Designing a minibinder against an addiction module antidote protein

A tyrosine on a target helix, with leucines and acidic residues nearby, is the landmark of this site. The target is an addiction module antidote protein from Gammaproteobacteria, and the binder is a helical protein of 85 residues. All structures and effects on binding described here come from computation, not experiment.

Target sequence: MGKTAEFKTSDYLQSEQDRAEYLKVALESNDDKLILLAMREIIDSMGGMSQLSQDTGLARESLYRTLSKKGNPRFDTLIKLLDYIGLEIDFIPKHKKAV

Starting binder: SITLKKLKKEFKKLLKESDVEDEIKKKFKRLLNGFLKDVVKHGKKNKKEAIMKFEVLKLYAKNKGMDPELADEAYDAAVEYIKSQ

Predicted starting complex, target first:
Amino acid sequence: MGKTAEFKTSDYLQSEQDRAEYLKVALESNDDKLILLAMREIIDSMGGMSQLSQDTGLARESLYRTLSKKGNPRFDTLIKLLDYIGLEIDFIPKHKKAV
Amino acid sequence: SITLKKLKKEFKKLLKESDVEDEIKKKFKRLLNGFLKDVVKHGKKNKKEAIMKFEVLKLYAKNKGMDPELADEAYDAAVEYIKSQ
């Protein structure tokens, strides 16, 4: 009986919209530790590092290291991860929020 | 010391007294409930990460226009609760 059938802390991140909003807030913190945490939470909602490695072909050990709290993902790795989680980069001018 | 019930009360106050759209409150509640379940189940072993999750939740509240002082107070209650575990 599946040990993966248990409730996970990331159940609130089940839609691409919820994942986008969660990551957006983390990015606005300008704290890379919070950004990496948000990425790990989203990946956990999608089957974790094993599934990510299997689906992208990226080495599992490298993913653990890259997404750790001390990690510093390369930009091309970040783009691949965003694509995997169903997100793309969109730019909103900072001055628009002042209205 | 801070109990789980008192922590939940601080977040309920934030939700009730923030003048934001119901859709924003609904999404915040979903995030909050997930984080509360996580801290109860796993928080003793991962206190630093639990605190970081509530920091993201605080920033989420402020970003969506919820009351910033109440968001800070709810965050402080979460930190105190986690540290007491």

Each variant carries substitutions in the binder and is compared with the working design, the best one so far.

1. Asn63, on the binder's third helix, hydrogen-bonds to target Glu28. What follows from Asn63 to Phe? Predicted affinity is far lower, and the starting design stays. The variant has no reliable binding pose. Phenylalanine cannot supply the hydrogen bond and may fit poorly beside an acidic side chain.

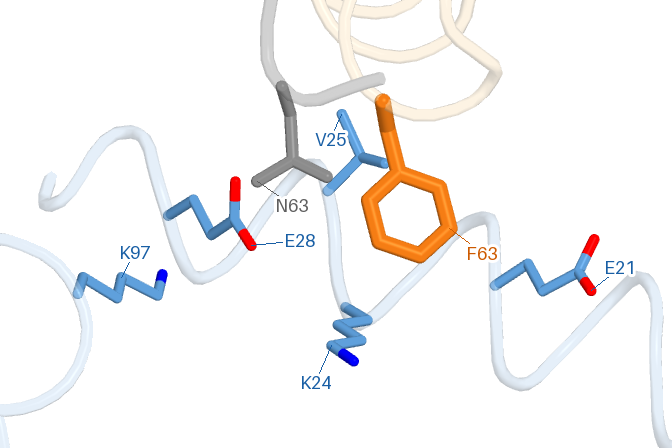
Asn63 to Phe near target Glu21, Lys24, Val25 and Glu28, with the old side chain gray, the new one orange and target residues blue. Dashes in these pictures mark polar contacts in a single prediction; some don't hold up in repeat predictions, and the text doesn't count them.

2. Phe35, on the second helix, rests against target Tyr12 and Tyr22. How does Phe35 to Ala fare? It ranks better and becomes the working design. Alanine makes no lasting contact with the target, so contacts alone do not explain the gain; perhaps the ring was crowding the tyrosines.

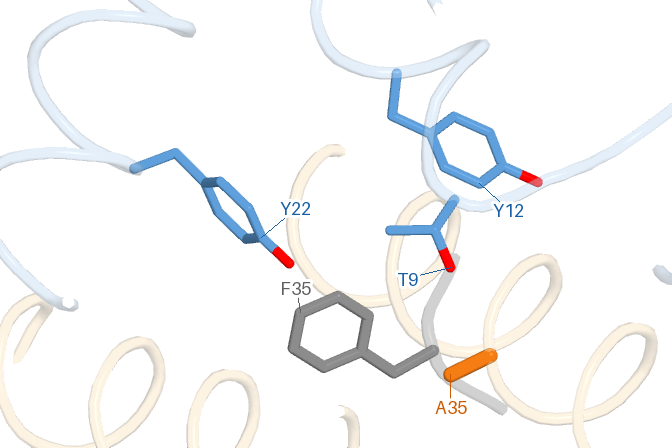
Phe35 to Ala beside target Thr9, Tyr12 and Tyr22.

3. Leu31, also on the second helix, lies against target Tyr12 and Tyr22. What does Leu31 to Ile do? The variant is inferior by the score and is dropped. Isoleucine reaches the same tyrosines, but branching close to the backbone may suit the helix or the packing less well.

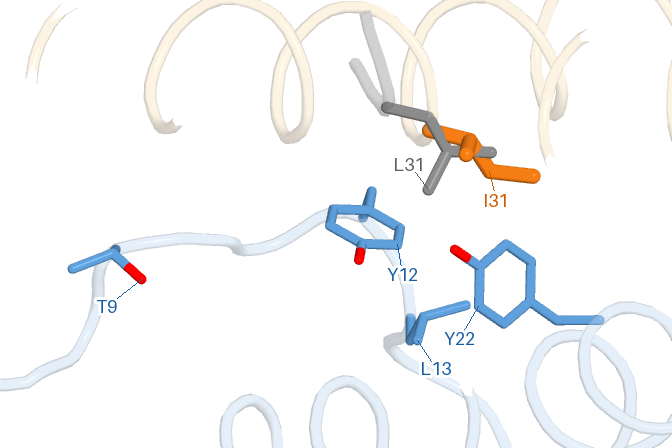
Leu31 to Ile with target Tyr12, Leu13 and Tyr22.

4. How does Leu31 to Met compare, against the same target tyrosines? Predicted affinity is lower, so leucine stays. Methionine also touches both rings. Since neither substitution changes the partners, leucine's particular shape probably matters more than nonpolar character alone.

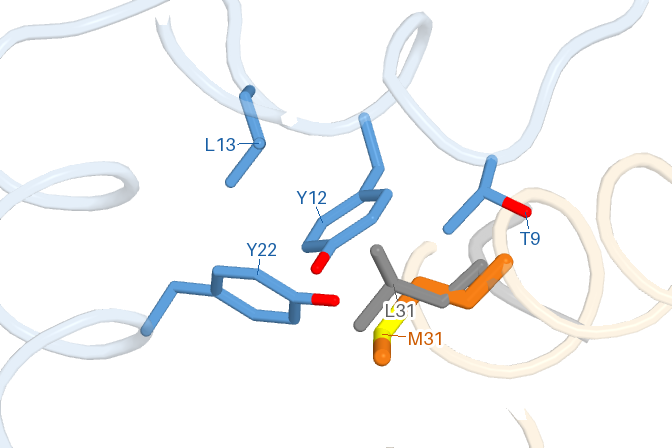
Leu31 to Met with target Tyr12, Leu13 and Tyr22.

5. Met52, on the third helix, nestles against target Lys33, Leu34 and Leu37. What is the effect of Met52 to Leu? The ranking is essentially unchanged, and methionine remains for now. Leucine keeps Lys33 and Leu34 but loses Leu37, a contact this position can apparently spare.

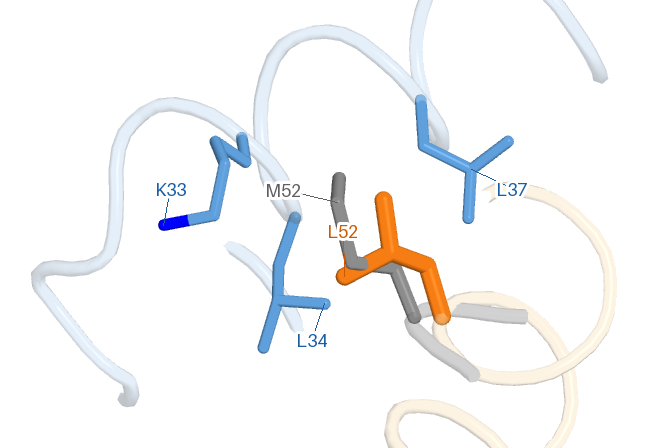
Met52 to Leu against target Lys33, Leu34 and Leu37.

6. Leu59, further along that helix, only grazes target Val25, Ser29 and Leu34. What comes of Leu59 to Phe? It ranks far worse and is discarded. No dependable pose emerges. Light contact need not mean spare room, and the rigid ring may be too large here.

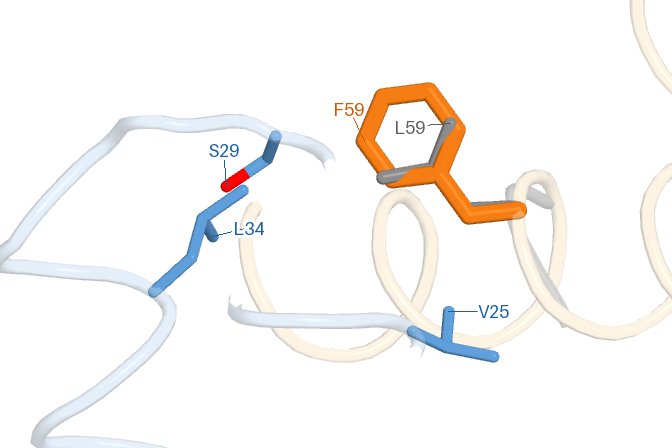
Leu59 to Phe, overlaid on the earlier design's pose, near target Val25, Ser29 and Leu34.

7. Val56, on the third helix, touches target Tyr22 and Leu34, while Ser84, on the fourth, has no regular partner in the target. How do Val56 to Leu and Ser84 to Gly fare together? Predicted affinity is higher, and both are carried forward. Leu56 keeps valine's partners and adds target Ala26, Leu37 and Ala38; Gly84 stays out of contact. Fuller filling of this nonpolar patch is the likely reason, although neither substitution is tested alone.

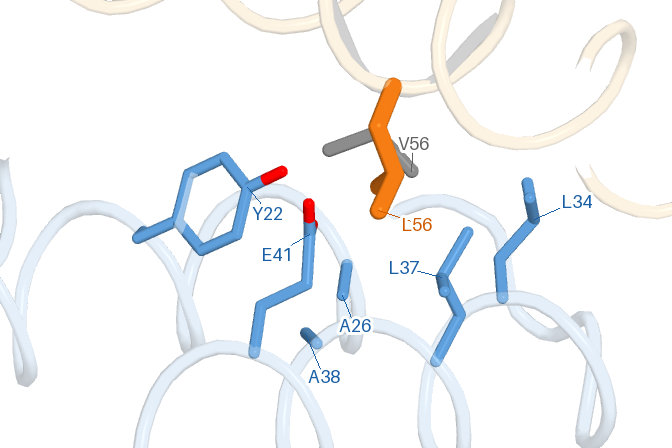
Val56 to Leu among target Tyr22, Ala26, Leu34, Leu37 and Ala38.

8. On the second helix, Arg30 now leans on target Tyr12 and Leu31 on target Tyr22. What happens with Arg30 to Lys and Leu31 to Tyr? The pair ranks worse and is set aside. Lys30 only brushes Tyr12, and Tyr31 meets target Tyr12 and Leu13 instead of Tyr22. Losing arginine's flat end group against a ring, or losing leucine's fit, could each be responsible.

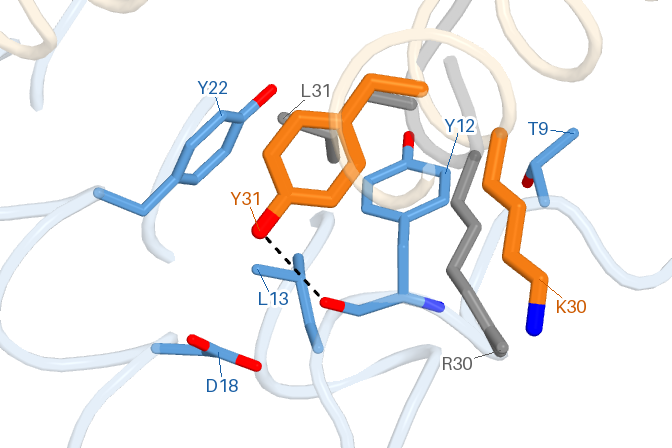
Arg30 to Lys and Leu31 to Tyr near target Tyr12, Leu13, Asp18 and Tyr22.

9. Arg30 contacts target Tyr12, Tyr60 and Asn63 both contact target Val25, and Asn63 hydrogen-bonds to target Glu28. Where do Arg30 to Phe, Tyr60 to Gln and Asn63 to Tyr leave the design? By the score it is inferior, and none is kept. On the target, Phe30 touches Phe7 and Tyr12, Gln60 touches Tyr22 and Val25, and Tyr63 touches Glu21, Lys24 and Val25. The wider packing may not repay the lost Glu28 bond, though the cost cannot be assigned to one substitution. A ring at position 63 evidently does not always abolish the pose.

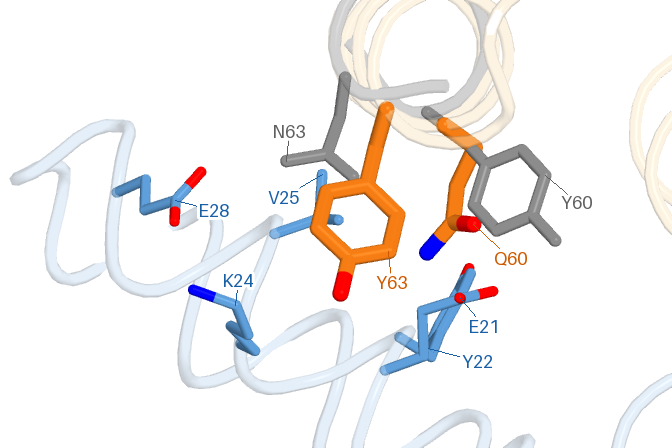
Asn63 to Tyr and Tyr60 to Gln near target Glu21, Tyr22, Lys24, Val25 and Glu28.

10. Leu56 sits among target Tyr22, Ala26, Leu34, Leu37 and Ala38, and Tyr60 lies on target Val25. What is the result of Leu56 to Ala with Tyr60 to Phe? Predicted affinity is much lower, and the working design stands. The complex cannot be placed with confidence. Alanine probably leaves a hollow in the nonpolar patch, but removing the tyrosine hydroxyl may contribute too.

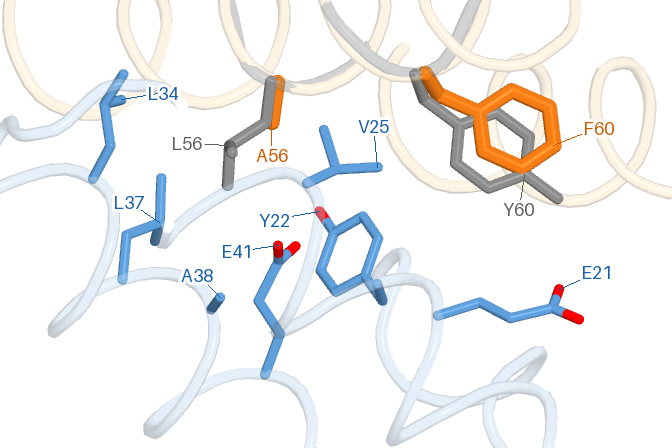
Leu56 to Ala and Tyr60 to Phe, overlaid on the earlier design's pose, near target Tyr22, Val25, Leu34 and Leu37.

11. His42, on the second helix, has no stable target contact; on the third, Lys48 skims target Lys69, and Met52 meets target Lys33, Leu34 and Leu37. How does a variant with His42 to Asn, Lys48 to Glu and Met52 to Leu rank? It ranks better, and all three enter the working design. Glu48 forms salt bridges with Lys33 and Lys69, Leu52 keeps Lys33 and Leu34, and Asn42 makes no steady contact. Elsewhere, binder Glu49 loses its touch on target Leu37, and binder Leu56 on target Leu34. Because Met52 to Leu was neutral earlier, the charge reversal beside the lysines is the most plausible cause, though it is not isolated.

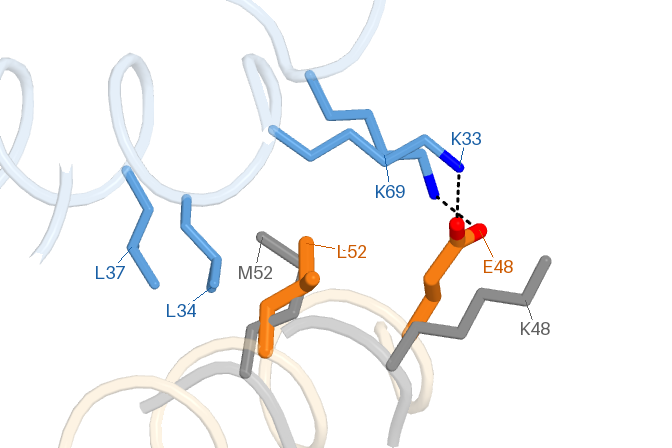
Lys48 to Glu and Met52 to Leu with target Lys33, Leu34, Leu37 and Lys69.

12. Lys53, on the third helix, lies along target Leu37 and forms a salt bridge with target Glu41. What does Lys53 to His bring? Predicted affinity is lower, so lysine is retained. Histidine keeps Leu37 but loses the bridge, presumably because it is shorter and mostly uncharged. Binder Asn46 gains a hydrogen bond to target Lys69, while binder Asn63 loses its bond to target Glu28.

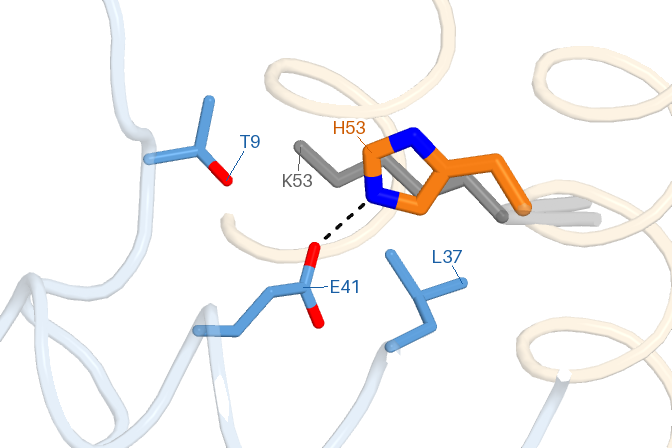
Lys53 to His near target Leu37 and Glu41.

13. Glu48 pairs with target Lys33 and Lys69, and its neighbor Glu49 with target Arg40. What about Glu48 to Arg combined with Glu49 to Asp? This variant is inferior by the score, and both glutamates stay. Arg48 puts positive charge near Lys33, while the shorter Asp49 pairs with Lys69 in place of Arg40. Repulsion and the loss of the original bridges probably share the cost.

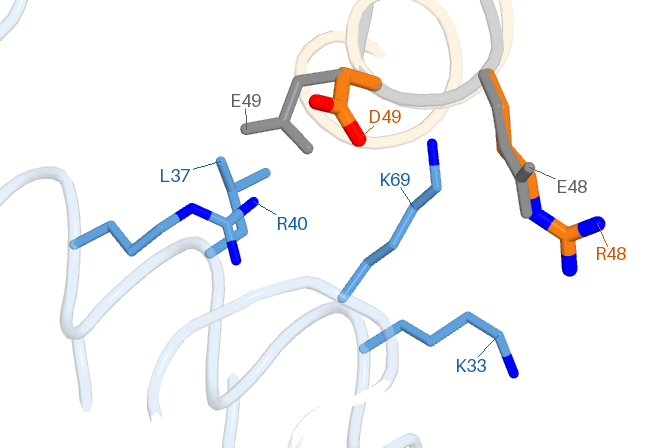
Glu48 to Arg and Glu49 to Asp near target Lys33, Arg40 and Lys69.

14. Glu49 bridges to target Arg40, Lys53 meets target Leu37 and Glu41, and Glu55 rests on target Leu34 near the like-charged target Asp31. How do Glu49 to Ala, Lys53 to Tyr and Glu55 to Ala perform together? They rank far worse and are not adopted. No trustworthy pose remains. Any relief of repulsion at Asp31 seems outweighed by removing the charges that paired with Arg40 and Glu41, or by the tyrosine's bulk.

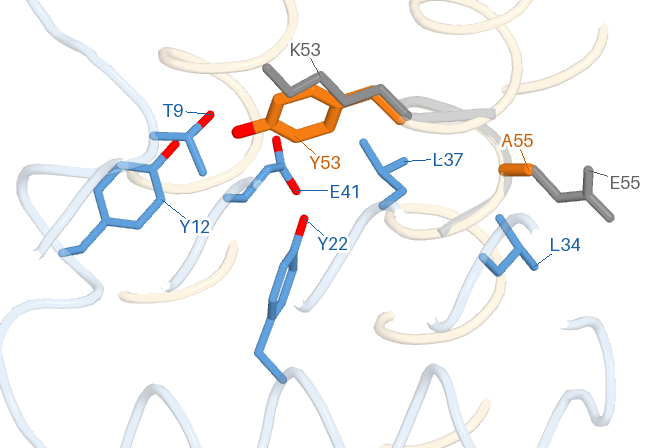
Lys53 to Tyr and Glu55 to Ala, overlaid on the earlier design's pose, near target Tyr22, Leu34, Leu37 and Glu41.

15. What does Glu49 to Ala do alone, at the position that pairs with target Arg40? Predicted affinity is lower, and Glu49 is kept. Alanine has no consistent target contact, which suggests that the salt bridge is useful. The drop is smaller than in the previous variant, so the substitutions at 53 and 55 likely added to that loss.

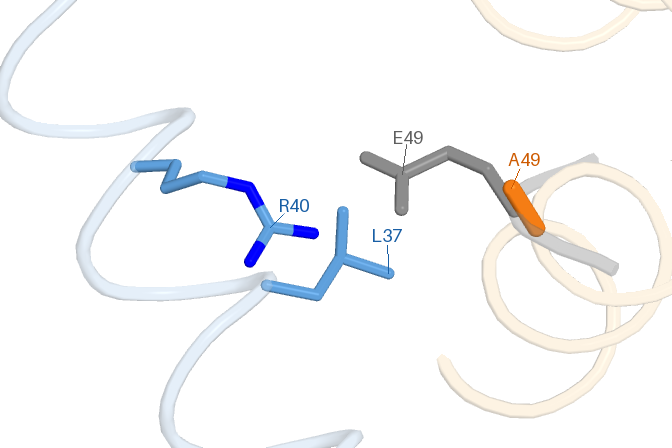
Glu49 to Ala beside target Leu37 and Arg40.

16. Gly34, on the second helix, makes only glancing contact with target Thr9 and Tyr12. What follows from Gly34 to Tyr? The variant is superior by the score and becomes the working design. The new ring packs against target Tyr12 and Glu41, and the tyrosine hydrogen-bonds to target Asp44, although binder Tyr60 loses contact with target Val25. Tyrosine appears to fill vacant space while offering a hydroxyl to an acidic partner, and replacing glycine may also steady the helix.

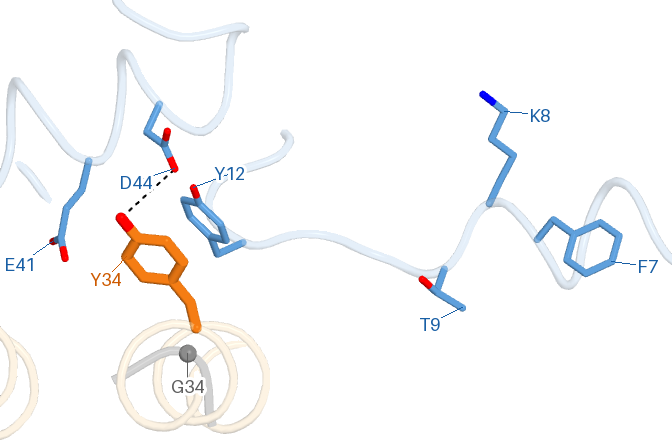
Gly34 to Tyr with target Thr9, Tyr12, Glu41 and Asp44.

17. Lys27, earlier on the second helix, lies against target Asp18 and forms a salt bridge with it. How does Lys27 to Ile compare? It ranks worse, and lysine stays. Isoleucine hardly reaches Asp18 and has no charge to offer it. Binder Tyr60 regains target Val25, apparently too little to compensate.

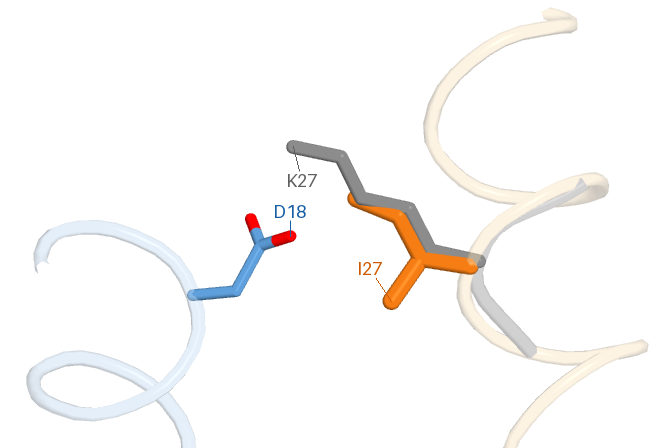
Lys27 to Ile beside target Asp18.

The best design overall is variant 16, which ranks far better than the start and has a confidently predicted interface. It carries Gly34 to Tyr, Phe35 to Ala, His42 to Asn, Lys48 to Glu, Met52 to Leu, Val56 to Leu and Ser84 to Gly.

Final binder: SITLKKLKKEFKKLLKESDVEDEIKKKFKRLLNYALKDVVKNGKKNKEEAILKFELLKLYAKNKGMDPELADEAYDAAVEYIKGQ

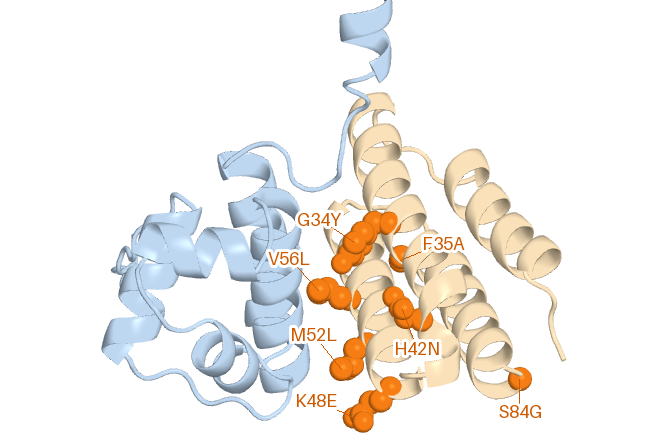
The whole final complex, with the target pale blue, the binder pale orange and side chains that differ from the start as orange spheres.

For this target, the predictions favor a closely fitted nonpolar center on the binder's second and third helices. Leu56 covers target Tyr22, Ala26, Leu37 and Ala38, and Leu31 meets target Tyr12, Leu13 and Tyr22. Either leucine or methionine serves at binder position 52, against target Lys33 and Leu34. Near target Tyr12, tyrosine is favored at binder position 34, where it reaches target Asp44, and alanine is preferred to phenylalanine at 35. Binder Arg30, Tyr60 and Asn63 complete the packing on target Tyr12, Tyr22 and Val25, respectively.

Around that center, the predictions favor complementary charges: binder Glu48 toward target Lys69, binder Glu49 toward target Arg40, and binder Lys27 toward target Asp18. Binder Lys64 also pairs with target Glu21, though it is never varied. Lysine is preferred to histidine at binder position 53, even though the final model shows only its packing on target Leu37.

The predictions argue against phenylalanine at binder positions 59 and 63, isoleucine or methionine at 31, and removing the charge at 27 or 49. On the less direct evidence of combined substitutions, they also disfavor a positive charge at 48 and alanine at 56.